# Nanobody mutants against a bacterial MmcQ/YjbR family protein

The target is a bacterial MmcQ/YjbR family DNA-binding protein.

Target sequence: MTINELRILCLSLPGTHEKLTWGDGEHDGDVTFRVKDRIYLITGPDGGRASIRTSIDQQAELMDAFPDAFSSAPYVGRFGWVSVKLDLLDPELIRGVIEGAWRRTAPKAIVAEFDAARR

Starting nanobody, numbered sequentially: QVQLQESGGGLVAAGGSLRLSCAASGNISRLNAMGWYRQAPGKERELVASILGNKGTDYADSVKGRFTISRDNAKNTVYLAMASLKPEDTAVYYCAADTDRGAPYLYNDAEAIKYWGQGTQVTVSS

All structures and effects are computed rather than measured, and come from comparing predicted interfaces.

1. With N54G+A103G, the mutant is predicted to outperform the starting nanobody, and it becomes the reference for comparison. CDR2 position 54 has no steady contact either way, while CDR3 position 103 goes from packing on target W22 to grazing it. Glycine may ease loop strain, but the contacts do not explain the gain.

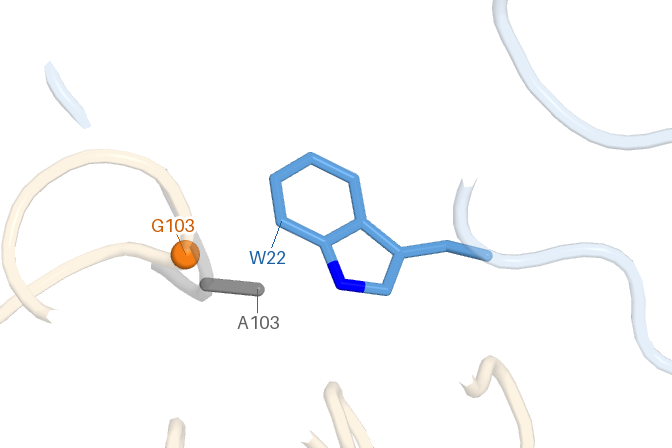
A103G beside target W22, with the old side chain gray, the new one orange and target residues blue. Dashes in these pictures mark polar contacts in a single prediction; only those that persist from model to model count as bonds in the text.

2. When R101G+N108D is introduced into CDR3, predicted binding is greatly weakened. In the reference, R101 packs on target F79, while N108 lies against target R38 and I39 and hydrogen-bonds to the latter's backbone. The mutant has no reliable pose, and either change could be responsible.

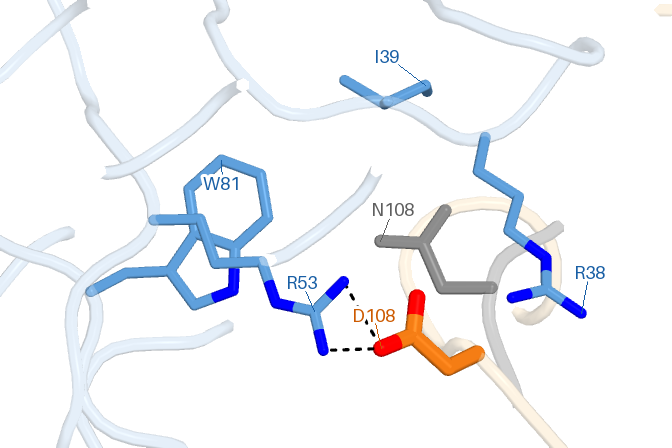
N108D with target R38, I39, R53 and W81.

3. The CDR3 change D100I leaves predicted affinity about the same and is not kept. A backbone hydrogen bond to target R78 gives way to packing on target R78 and F79. Binder R101 moves from target F79 to Y75, and binder T57 loses its backbone bond to target G23. Gains and losses appear to cancel.

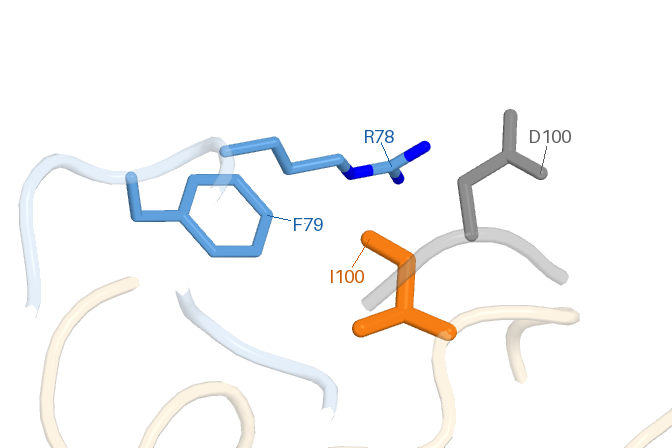
D100I with target R78 and F79.

4. Given Y105L in CDR3, the nanobody is expected to bind far better, and this mutant becomes the reference. Neither side chain contacts the target steadily, so the effect is probably indirect. The pose shifts: binder T57 and D58 gain hydrogen bonds to target T21, and binder P104 packs on target F79. Bonds from binder S50 to target W22 and from T57 to target G23 are lost.

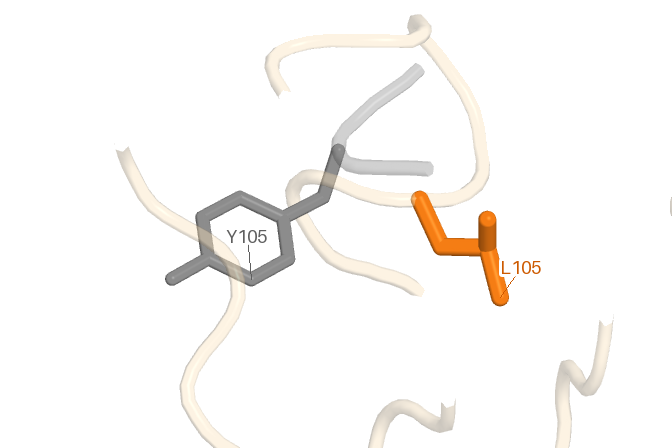
Y105L, with no target residue close enough to draw.

5. For G102I in CDR3, the predicted verdict is much worse binding. G102 only brushes target Y75, V76 and F79, and with isoleucine no dependable pose emerges. There may be too little room for a branched side chain, or the loop may need glycine's flexibility.

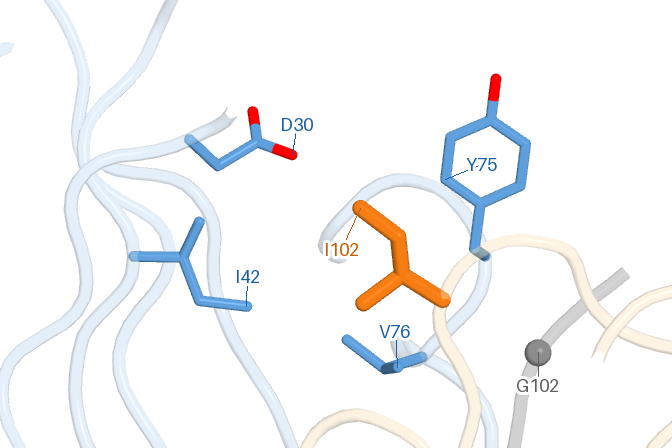
G102I with target D30, I42, Y75 and V76.

6. Swapping in Y107W+N108W leaves a far weaker predicted binder. In the reference, Y107 pairs its backbone with target I39 and packs against target R53, V76, F79 and W81. N108 rests on target D37 and hydrogen-bonds to its backbone. Adjacent tryptophans may overcrowd this site, though the mutant's pose is too uncertain to show it.

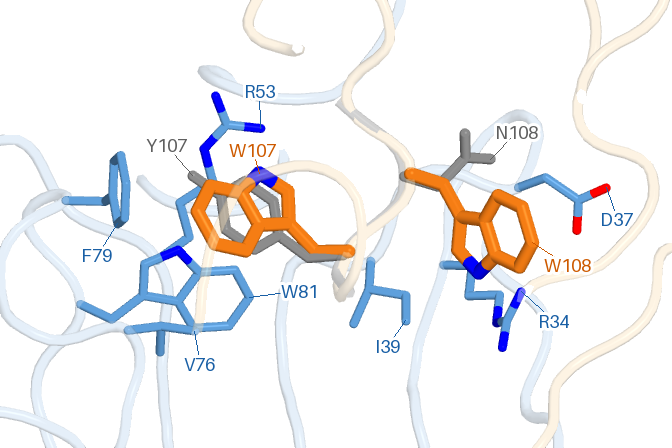
Y107W+N108W with target D37, I39, R53, V76, F79 and W81.

7. Against G56K+N108D, the reference is predicted to remain much the better binder. G56 in CDR2 lightly touches target W22, G23 and D24, where lysine adds bulk. Aspartate at 108 lacks the amide hydrogen-bond donor and could repel target D37. The mutant has no reliable pose, and N108D is again suspect without being isolated.

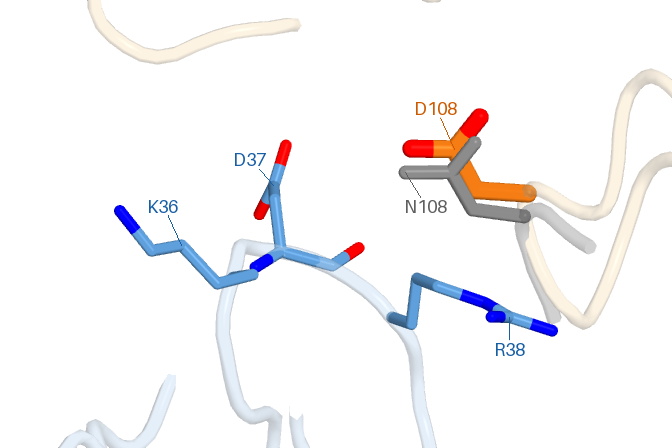
N108D with target K36, D37 and R38.

8. Introducing D58K+Y59S into CDR2 sharply weakens modelled binding. In the reference, D58 forms salt bridges with target K19 and R34, hydrogen-bonds to target T21 and packs on target W22. Y59 bonds to target K19 through its backbone. The mutant cannot be placed with confidence. Charge reversal beside basic residues is a plausible cause, although Y59S may contribute.

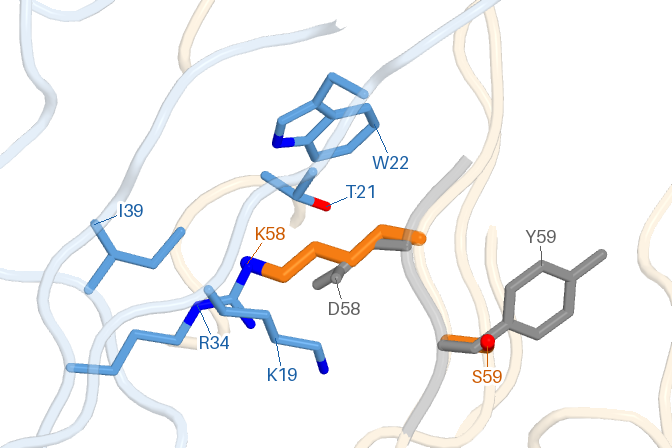
D58K+Y59S laid onto the reference pose, with target K19, T21, W22, R34 and I39.

9. The Y59G+P104V changes greatly decrease predicted affinity. Position 59 loses its backbone bond to target K19, and V104 packs on target V76 and W81, whereas proline met F79. In the shifted pose, binder Y107 and N108 gain contacts around target I39, but T57 and D58 lose their bonds to target T21, and L106 leaves target W22. Either change could loosen its loop.

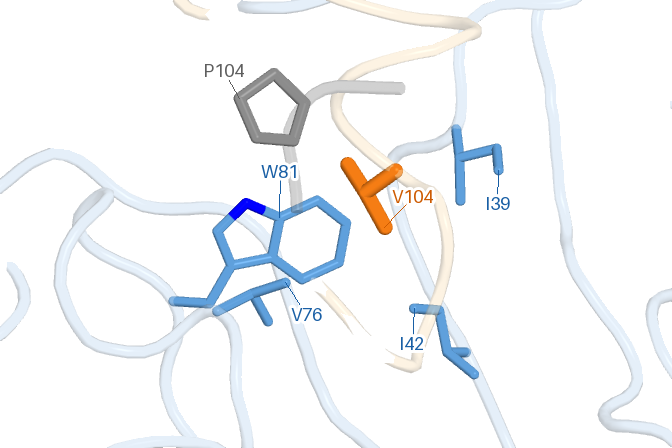
P104V with target I39, I42, V76 and W81, the reference binder laid onto the new pose.

10. With Y107M alone, the nanobody is expected to bind far worse. Methionine still packs on target V76, F79 and W81, but loses the contact with target R53 and the backbone pairing with target I39. Binder N108 stops packing on target D37, and binder D109 loses its salt bridge to target R53. The tyrosine ring seems to position this stretch of CDR3 in a way a flexible side chain cannot.

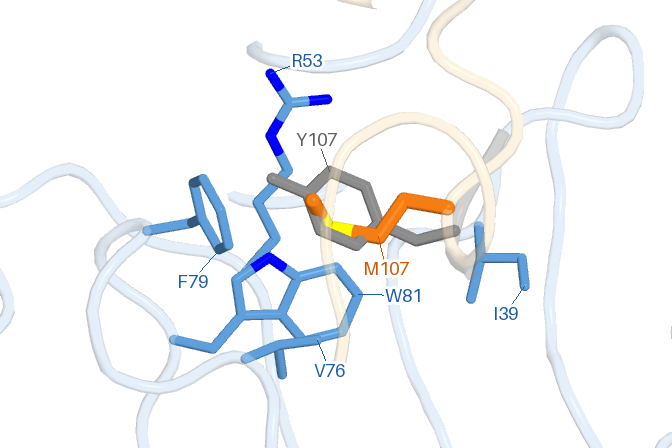
Y107M with target I39, R53, V76, F79 and W81.

11. For L106E in CDR3, computed binding is greatly worsened. Both side chains pack on target W22, but glutamate brings a charge to a nonpolar surface, which is probably costly. Salt bridges from binder D61 to target K19 and from binder D100 to target R78 disappear, as does Y107's packing on target R53. New contacts from binder R101 to target R78 and from Y107 to target I39 do not compensate.

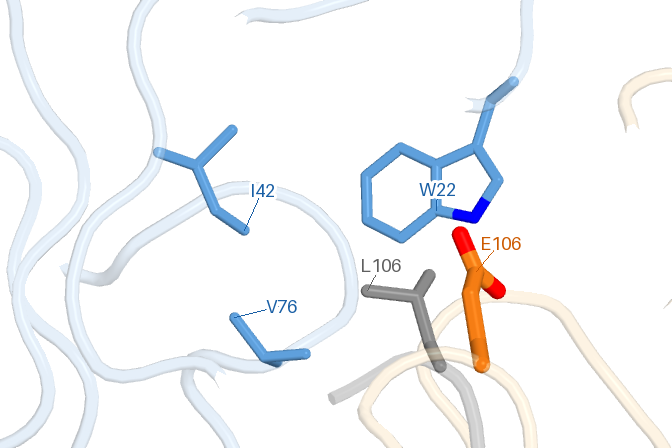
L106E with target W22, I42 and V76.

12. Swapping in D58Y+L106W yields a much weaker predicted binder. Y58 packs on target K19, T21 and R34 and hydrogen-bonds to target R34 and D37, but cannot form aspartate's salt bridges. W106 keeps the contact with target W22 and adds Y75, while binder T57 loses its bond to target T21. Added packing seems a poor substitute for charge pairing, though the changes are not separated.

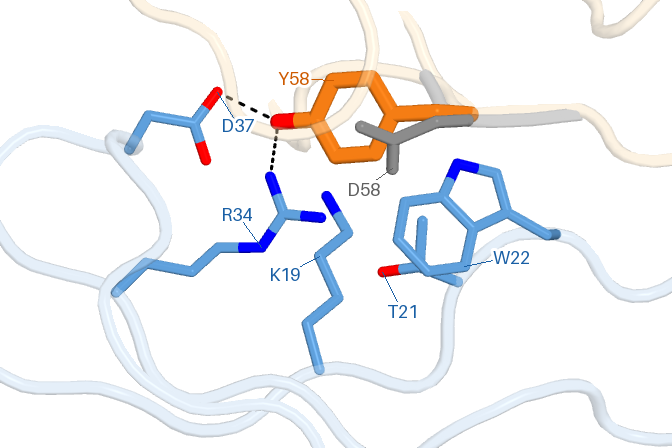
D58Y with target K19, T21, W22, R34 and D37.

13. With L52V+Y59K in CDR2, the mutant is predicted to outperform the reference, and it takes its place. V52 gives up leucine's packing on target W22, while K59 retains the backbone bond to target K19. Binder K55 now packs on target W22 and forms a salt bridge with target D30, and binder G54 gains a backbone bond to target Y75. The smaller valine may make room for K55, but neither change is tested alone.

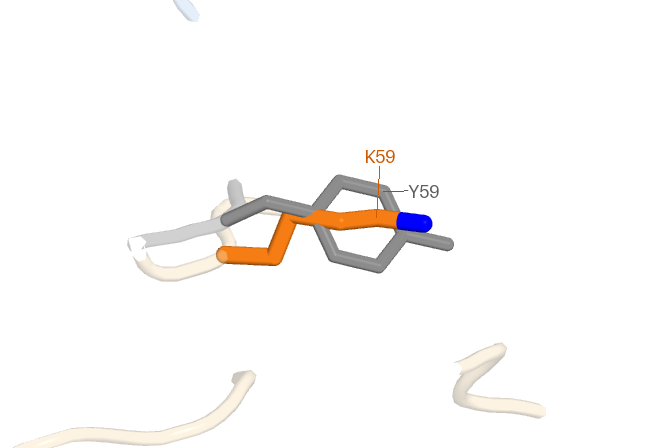
Y59K, with no target residue close enough to draw.

14. When G54Y+G102N is introduced, predicted binding falls steeply. Y54 loses glycine's backbone bond to target Y75. N102 packs on target Y75 and V76 and bonds to the backbone of target P74, but binder L106 leaves target Y75 and binder Y107 leaves target F79. Larger residues at these glycine positions may displace more useful contacts.

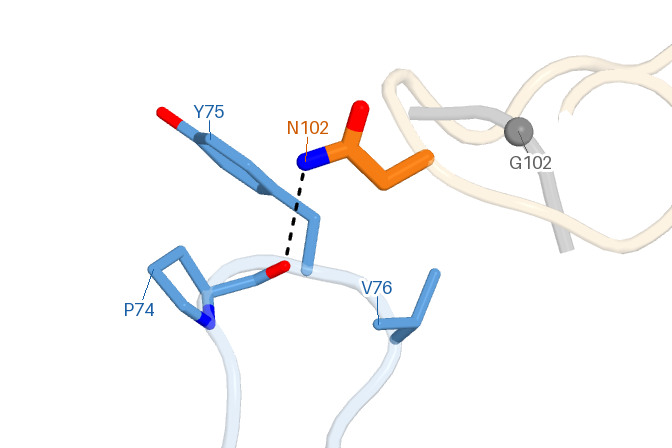
G102N with target P74, Y75 and V76.

15. The P104R+Y107W changes strongly decrease modelled affinity. The pose shifts, and R104 trades target F79 for packing on target W22 and Y75 and a salt bridge with target D30. Binder K55 loses W22 and D30, suggesting competition, and binder G54 loses its bond to target Y75. W107 retains none of tyrosine's steady contacts.

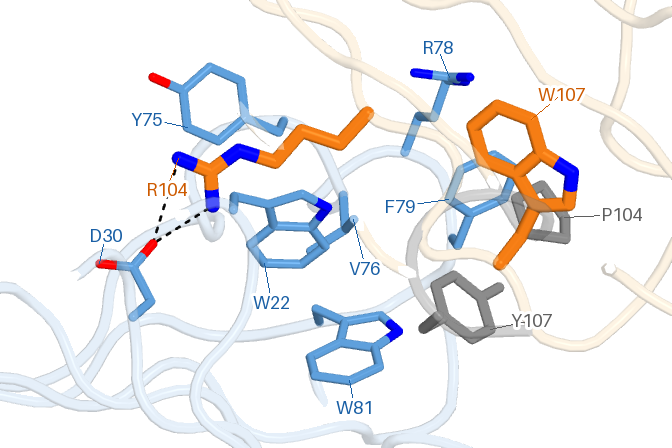
P104R+Y107W with target W22, D30, Y75, V76, F79 and W81.

16. Given D58T alone, the nanobody is predicted to bind far worse, and it has no reliable pose. Threonine is small and polar but cannot form salt bridges with target K19 and R34. Together with the lysine and tyrosine mutants, this points to a need for negative charge here.

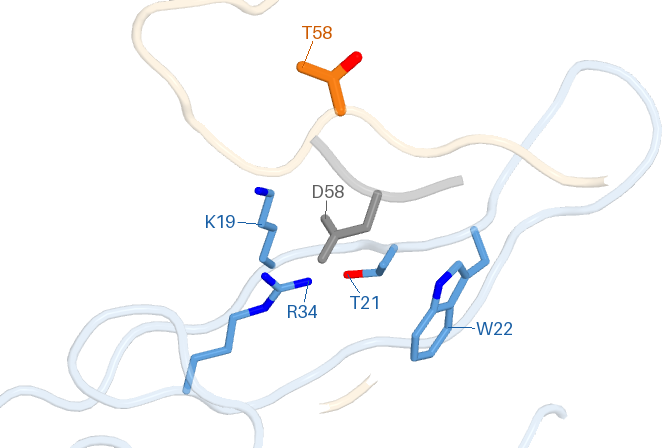
D58T laid onto the reference pose, with target K19, T21, W22 and R34.

The best design is mutant 13, carrying L52V+N54G+Y59K+A103G+Y105L. It is predicted to bind far better than the starting nanobody, with a confidently modelled interface.

Final sequence: QVQLQESGGGLVAAGGSLRLSCAASGNISRLNAMGWYRQAPGKERELVASIVGGKGTDKADSVKGRFTISRDNAKNTVYLAMASLKPEDTAVYYCAADTDRGGPLLYNDAEAIKYWGQGTQVTVSS

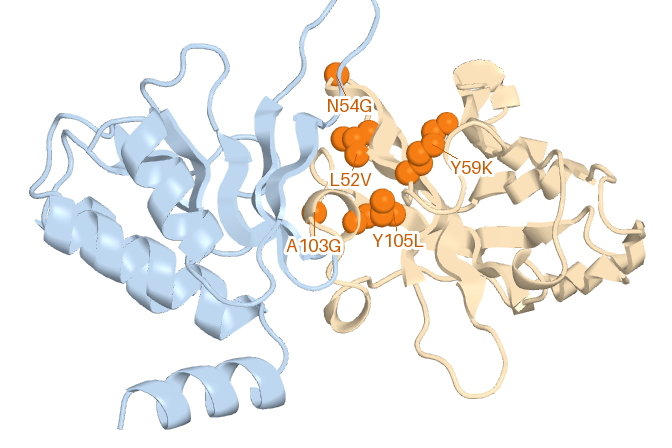
The final complex, with the target pale blue, the binder pale orange and side chains that differ from the start as orange spheres.

The predictions favor a binder that offers acidic side chains to the target's basic residues: D58 to target K19 and R34, framework D61 to target K19, and D109 to target R53. They also favor tyrosine at 107, set against target R53, V76, F79 and W81 and backbone-paired with target I39. Around target W22, Y75 and F79, the preferred arrangement has nonpolar P104 and L106, with K55 reaching target D30. N108 and the backbones of binder residues 54, 57 and 59 supply hydrogen bonds.

The modelled gains all involve smaller side chains at or near the interface, most clearly leucine at 105. The predictions disfavor removing the charge at 58, adding one at 106, replacing Y107 and enlarging G102. Replacing G54, P104 or N108 also looks unfavorable, although that evidence comes only from paired changes.